# How mutations reshaped a nanobody interface with a Corynebacterium DUF3349 protein

The starting design was a nanobody that sat against a DUF3349 domain-containing protein from Corynebacterium, using all three CDR loops and part of its framework.

Target sequence: MNKDFFSWVEEYLADGDWPSLYDVYRFFGYDPFAPTREEIAASINAIFATGKLKIMLVNPVIKKVFTPGEADVEEVIEEVASQDPDFSMMAYFIDVIKD

Starting nanobody: QVQLQESGGGLVQAGGSLRLSCAASGNTSNIRSMGWYRQAPGKEREFVASIFGFGTTKYADSVKGRFTISRDNAKNTVYLQMNSLKPEDTAVYYCAVLAGRRDTDGEPRYYWGQGTQVTVSS

Folding the sequences together gives this model.
Amino acid sequence: MNKDFFSWVEEYLADGDWPSLYDVYRFFGYDPFAPTREEIAASINAIFATGKLKIMLVNPVIKKVFTPGEADVEEVIEEVASQDPDFSMMAYFIDVIKD
Amino acid sequence: QVQLQESGGGLVQAGGSLRLSCAASGNTSNIRSMGWYRQAPGKEREFVASIFGFGTTKYADSVKGRFTISRDNAKNTVYLQMNSLKPEDTAVYYCAVLAGRRDTDGEPRYYWGQGTQVTVSS
Repeated sequence: MNKDFFSWVEEYLADGDWPSLYDVYRFFGYDPFAPTREEIAASINAIFATGKLKIMLVNPVIKKVFTPGEADVEEVIEEVASQDPDFSMMAYFIDVIKD
Repeated sequence: QVQLQESGGGLVQAGGSLRLSCAASGNTSNIRSMGWYRQAPGKEREFVASIFGFGTTKYADSVKGRFTISRDNAKNTVYLQMNSLKPEDTAVYYCAVLAGRRDTDGEPRYYWGQGTQVTVSS
């Protein structure tokens, strides 16, 4: 069954929780414990390409929201790629942008 | 909406062991990860260990092989077994929990305990 990415995110959110980068990597068929830099870039670009999704970074020190049009996409990709995948896949959450 | 209570700290000689506990109460069904951080006087708070919902554990390099994190889901309690303690491990140890669901909490959040003192004498 093929389901487009945005529809999948909406269904995930409707179940009452946020997908994380772990879930996004799995949706695209990537190994969430060892994504390549190219797979990370593809995933983050897919999130922002909708124009309707934001990424929420939640770690013990900071909380940051990245929105399409405001975020430096390449900087986000580099930040995620520089971290241990186990940590990054559990610190970044996806939600819809509210009007 | 998660309250955390640490225990198990104290004074111990170098080479000794301590076991820290952190009991979570309140809205605990939405706990996504639990972990330990520490802060020595005059230093920034630093990561020690985490356990995630998948059972994956992660440790700071300075404690690998000496510290073990574990979780008792029935008690909503995380433990830190600290072996081969060194004076450099002296710090206040904080429990931290990432919790929340979209439909009940609106955003994921970190909750913190009050801290428990660990002092390692030489």

Numbering runs sequentially along each chain, without an antibody scheme. CDR3 covered the target's G16–W18 loop and strand residues V58 and F93, while CDR2 met the helical patch around M90. In CDR1, R32 paired with target D17, and framework residues Y37 and W112 rested on target P60.

All structures and binding effects here were computed, not measured. Each mutant was built on the running best and compared with it.

## The W18 surface and the helical patch

The first mutant was S29F/P108L. Binder S29 had no steady partner, while P108 lay against target W18, V58 and F93. The pair was predicted to boost binding and became the running best. L108 kept W18 and F93, F29 made no steady contact, and binder F47 and K58 gained target F87. Better hydrophobic packing may have helped, but neither mutation can be credited alone.

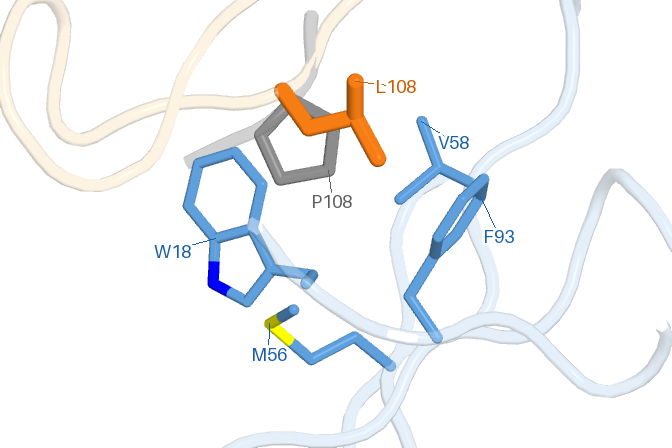
P108L, with the old side chain in gray, the new in orange and target W18, M56, V58 and F93 in blue. Only one of the repeated predictions is pictured each time, with dashes for its possible hydrogen bonds; a bond that most other predictions lack is treated as absent in the text.

K58M replaced a CDR2 lysine that formed salt bridges with target D84 and D86 and leaned on F87. Predicted affinity decreased, so lysine stayed. Methionine still touched F87, but probably offered nothing to make up for the lost charge pairs.

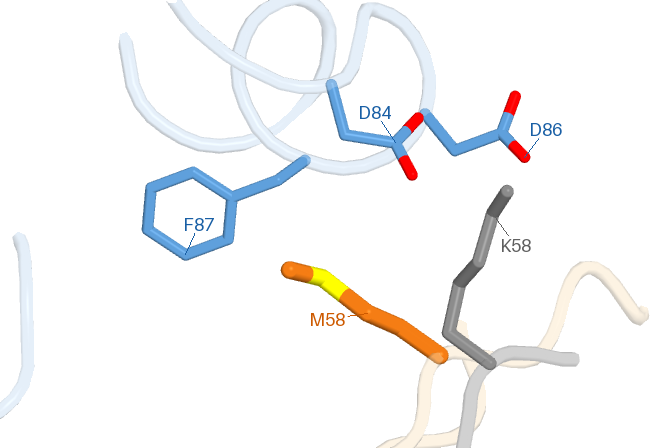
K58M beside target D84, D86 and F87.

E107L/Y110N altered two CDR3 residues: E107 paired with target K63, and Y110 covered V58, N59 and P60. This was predicted to diminish binding greatly, and the mutant was dropped. It could not be placed reliably on the target, plausibly because a salt bridge and a broad aromatic surface disappeared together.

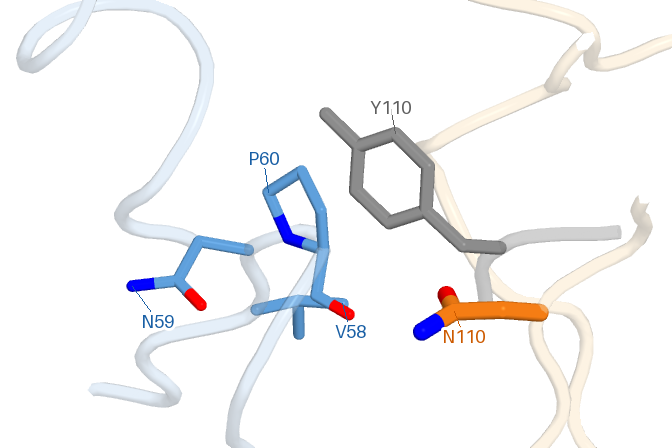
Y110N overlaid near target V58, N59 and P60.

S33I changed a CDR1 serine that had no stable contact. Predicted affinity increased, and I33 was carried forward. The isoleucine reached target M90, as did neighboring binder R32. A branched hydrocarbon likely suited the nonpolar methionine better than a short, polar serine had.

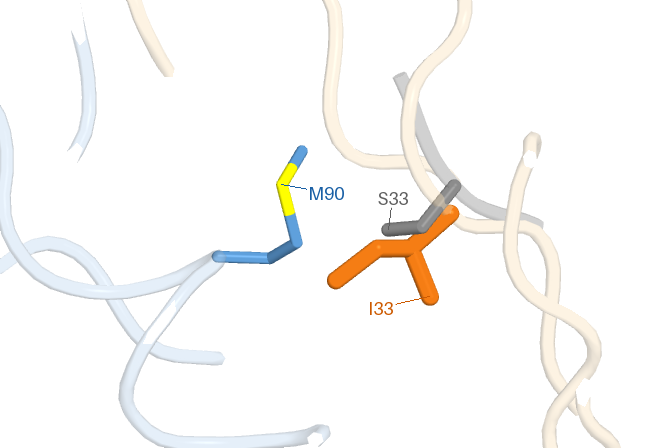
S33I next to target M90.

## The G16 loop and the CDR2 contacts

D103E lengthened a CDR3 residue that lay against target G16 and shared a backbone hydrogen bond with it. Predicted affinity decreased sharply, and aspartate was retained. E103 had no steady contact, and binder R32 and I33 lost target M90. With the charge unchanged, the extra methylene may have disturbed how the loop sat.

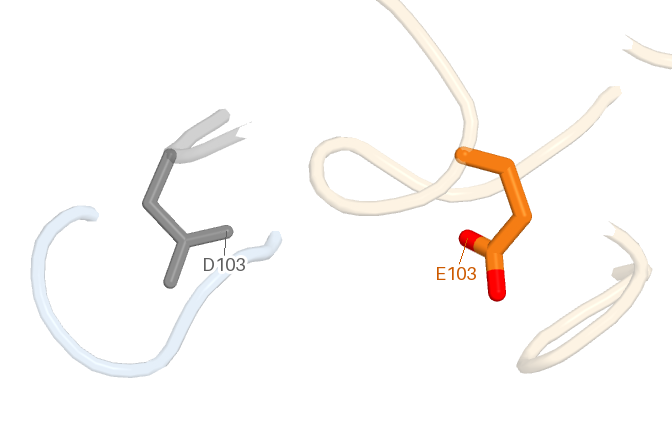
D103E, with no target residue close enough to be drawn.

In F52I/R102I, the original F52 touched target D86, F87 and M90. R102 lay along target L13 and G16–W18, with a backbone hydrogen bond to G16 and a salt bridge to D95. A large decrease in predicted affinity ruled the pair out. No dependable pose emerged; the shorter isoleucines presumably could not replace the ring and the long charged chain.

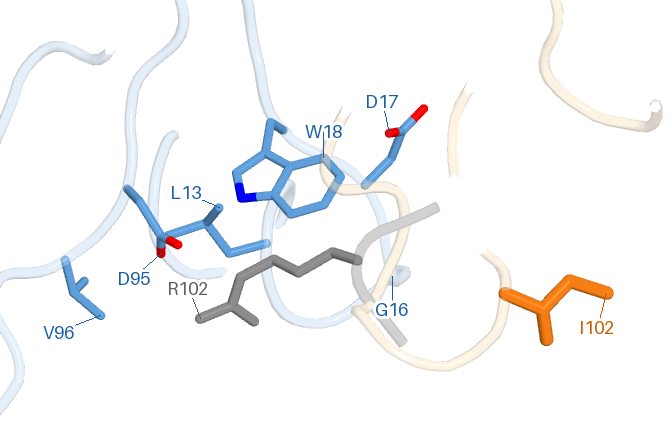
R102I overlaid near target L13, G16, D17, W18 and D95.

K58H/D103T changed the lysine paired with target D84 and D86 and the aspartate bonded to G16. The combination was predicted to diminish binding and was set aside. H58 touched D86 without either salt bridge, and T103 only grazed target A14 and G16. Either weakened site could have been responsible.

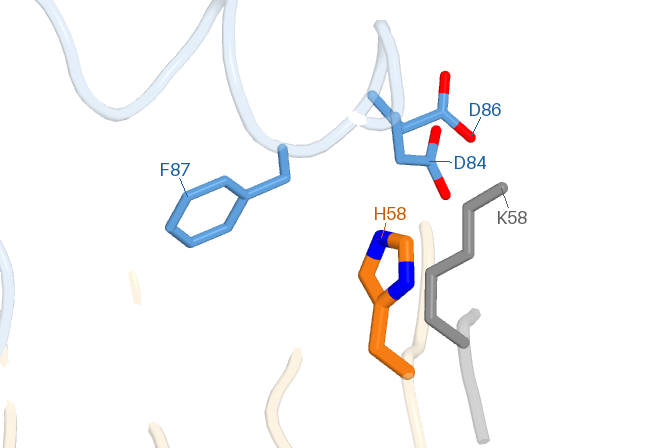
K58H with target D84, D86 and F87.

F54L/L108Y removed one ring and added another. F54 had contacted target F33, M89 and M90, while L108 sat on W18 and F93. Predicted affinity decreased steeply, leaving the running best unchanged. Without a trustworthy pose, lost packing at binder position 54 and crowding at 108 remained only possibilities.

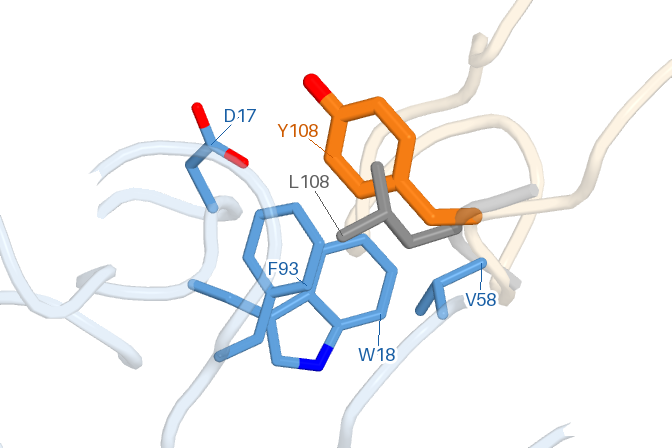
L108Y among target D17, W18, V58 and F93.

R102Y/L108P replaced the arginine bridging to target D95 and returned the leucine on W18 and F93 to proline. The mutant was predicted to diminish binding strongly and was discarded. Y102 hydrogen-bonded to the target's L13 backbone and touched G16, while P108 met W18, M56 and V58. These contacts apparently did not offset losses that included the D95 salt bridge and F93 packing.

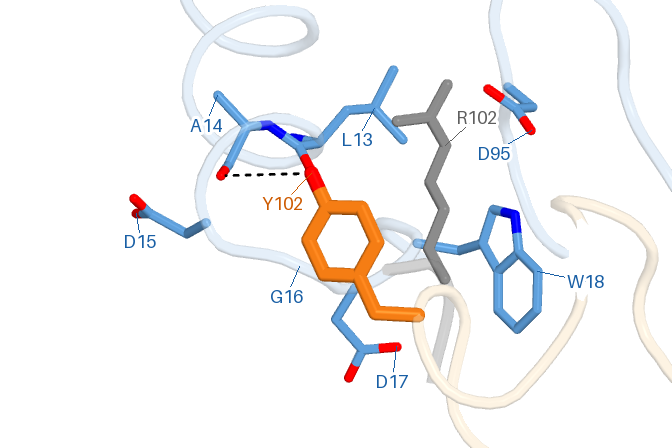
R102Y alongside target L13 through W18 and D95.

F52M/F54Y changed both CDR2 phenylalanines, which shared target M90 and also reached F87 and M89, respectively. Predicted affinity decreased, so neither mutation was kept. M52 held target D86 and M90 but lost F87, and Y54 had no steady partner. Thinner coverage of this hydrophobic patch was a likely cause.

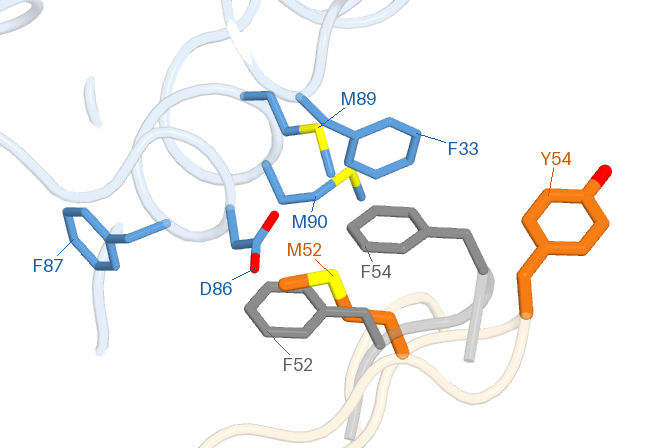
F52M/F54Y near target F33, D86, F87, M89 and M90.

## Around D17 and the V58–P60 stretch

R32L/G100L replaced an arginine that paired with target D17 and touched M90 and F93, plus a glycine that skimmed D17 and W18. Predicted affinity decreased greatly, and the pair was rejected. Its placement was uncertain. Losing the salt bridge could have mattered, as could adding bulk where glycine had left CDR3 room to bend.

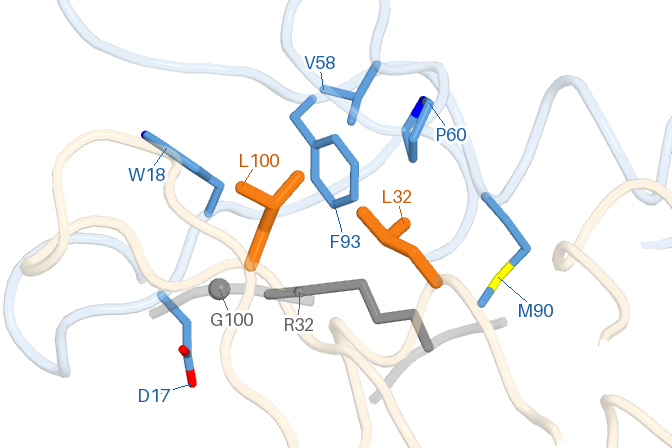
R32L/G100L with target D17, W18, M90 and F93.

L98P/Y110E altered the leucine on target F93 and the tyrosine over V58–P60. It was predicted to diminish binding severely and went no further. The nanobody shifted, leaving P98 just brushing target V58 and P60 and E110 against V61. Proline may have distorted the base of CDR3, and glutamate was probably a poor substitute for a flat ring.

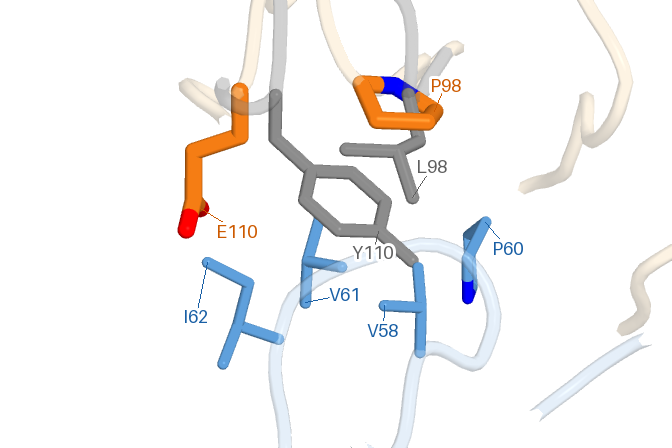
L98P/Y110E near target V58, P60, V61 and I62.

Y110F removed only the hydroxyl from the ring covering target V58–P60. The decrease in predicted affinity was large, so tyrosine remained. F110 kept those partners and added target M89, although binder R32 and I33 lost M90. The local contacts did not explain so large an effect.

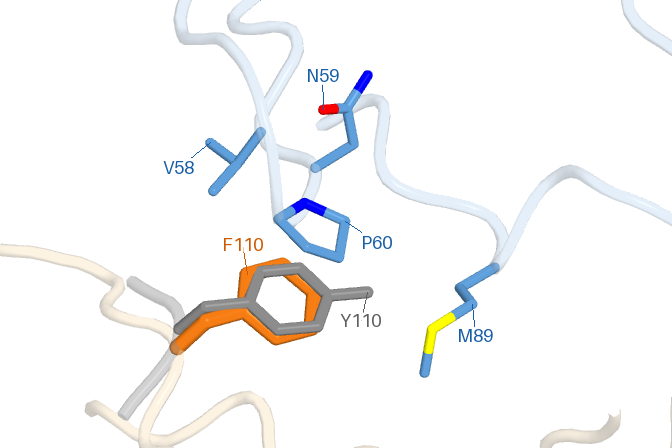
Y110F beside target V58, N59, P60 and M89.

## The acidic residues D84, D86 and D95

F52H/R102L exchanged the ring on target D86, F87 and M90 and the arginine linking the G16 loop with D95. Predicted affinity decreased sharply, and both mutations were dropped. No reliable binding arrangement was found. As in the other R102 mutants, the missing positive charge was a suspect, but a second mutation prevented a clean assignment.

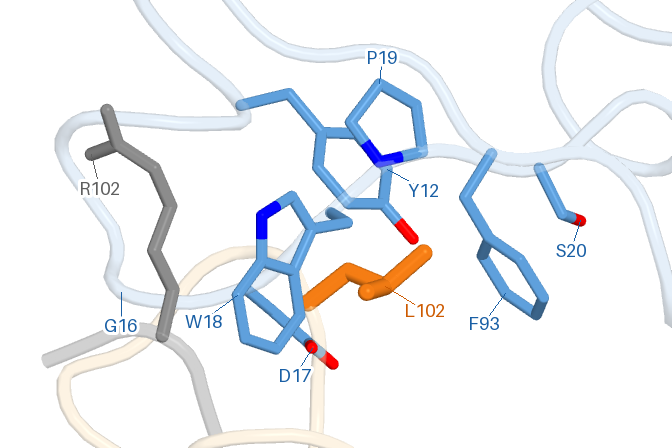
R102L overlaid near target G16, D17, W18 and F93.

T56N/K58E changed a threonine resting on target D86 and the lysine paired with D84 and D86. This was predicted to diminish binding greatly and was not adopted. N56 made only glancing contact with target D86 and M89, while E58 brought a negative charge near both aspartates, suggesting repulsion.

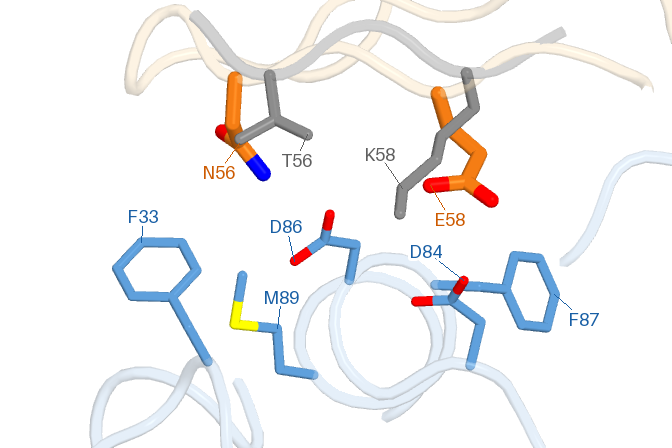
T56N/K58E with target F33, D84, D86, F87 and M89.

F52Y/K58N altered the phenylalanine on target D86, F87 and M90 along with that same salt-bridging lysine. The pair was predicted to boost binding and became the running best. Y52 hydrogen-bonded to the D86 backbone and contacted D86, M89 and M90, while N58 touched F87. Binder F29 also gained target G16. The new hydrogen bond may have helped offset the lost salt bridges, though neither mutation was tested alone.

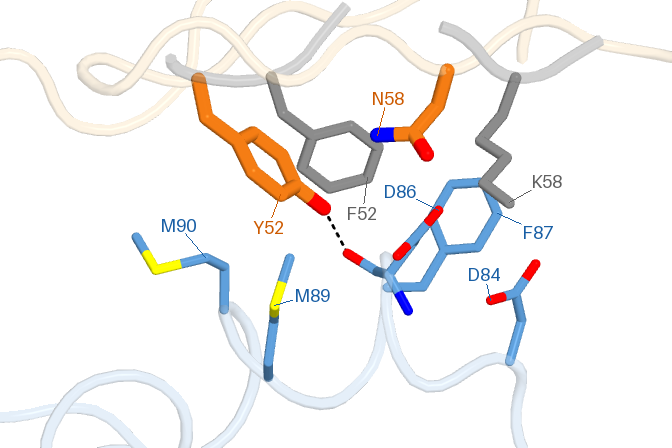
F52Y/K58N beside target D84, D86, F87, M89 and M90.

## Aromatic contacts across the CDRs

F54Y/Y110Q changed the rings lying on target Y22, M89 and M90 and on V58–P60, respectively. Predicted affinity decreased steeply, and the running best stood. The nanobody moved, with Y54 retaining only M90 and Q110 meeting target V61. This resembled the shift in the mutant containing Y110E, suggesting that Y110 helped position the binder.

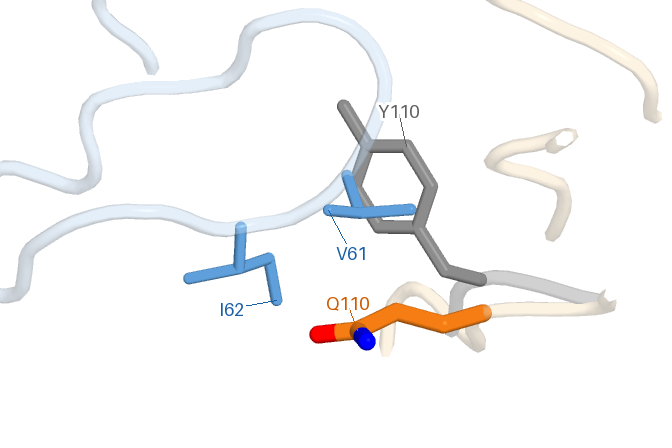
Y110Q near target V61 and I62.

F29T replaced the CDR1 phenylalanine, which by now lay against target G16 and D17. It was predicted to diminish binding strongly, so F29 stayed. Threonine made no steady contact, and binder N30 lost its hydrogen bond to D17. The larger ring probably helped seat CDR1 against this loop.

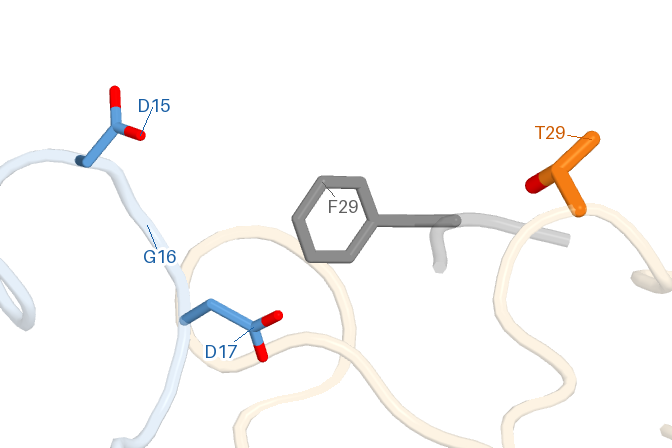
F29T with target D15, G16 and D17.

Y52V/D103S replaced the tyrosine bonded to the target's D86 backbone and an aspartate that now only grazed G16. Predicted affinity decreased greatly, and the mutant was discarded. S103 restored the backbone bond to G16, but V52 scarcely reached target M90, and binder F29 lost G16 and D17. The lost aromatic contacts likely outweighed the recovered bond.

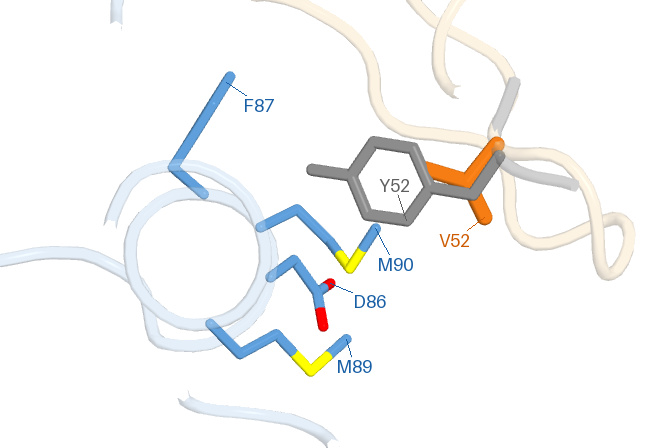
Y52V near target D86, F87, M89 and M90.

## The whole interface

The best design overall carried S29F/S33I/F52Y/K58N/P108L. Its predicted affinity was far higher than that of the starting nanobody, and its interface was modelled with confidence.

Final nanobody: QVQLQESGGGLVQAGGSLRLSCAASGNTFNIRIMGWYRQAPGKEREFVASIYGFGTTNYADSVKGRFTISRDNAKNTVYLQMNSLKPEDTAVYYCAVLAGRRDTDGELRYYWGQGTQVTVSS

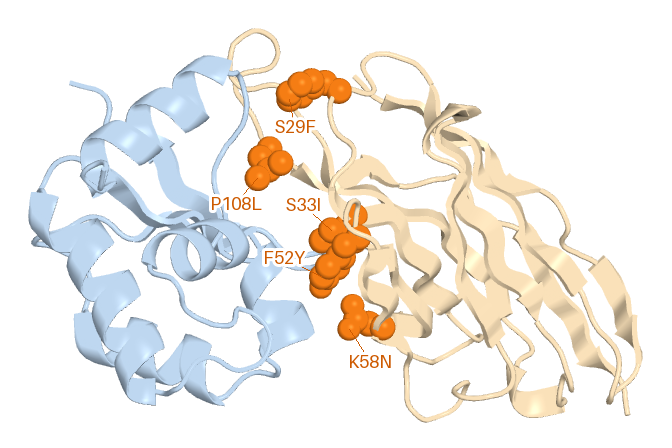
The final complex, with the target in pale blue, the binder in pale orange and side chains that differ from the start as orange spheres.

The predictions favored broad hydrophobic coverage of the target's helical patch: binder I33 on M90, aromatic Y52 and F54 on M89 and M90, and a hydrogen bond from Y52 to the D86 backbone. They also favored a ring at binder position 29 against target G16 and D17, and specifically tyrosine at 110 over V58–P60. Binder L98 and L108 covered target F93, with framework Y37 and W112 on P60.

The favored designs kept salt bridges from binder R32, R102 and E107 to target D17, D95 and K63, respectively, although none of these residues was mutated alone. Binder position 58 accommodated lysine, or asparagine when accompanied by Y52. The predictions argued against a negative charge there, glutamate at 103, smaller side chains in place of the interface rings, and hydrophobic replacements for the salt-bridging residues.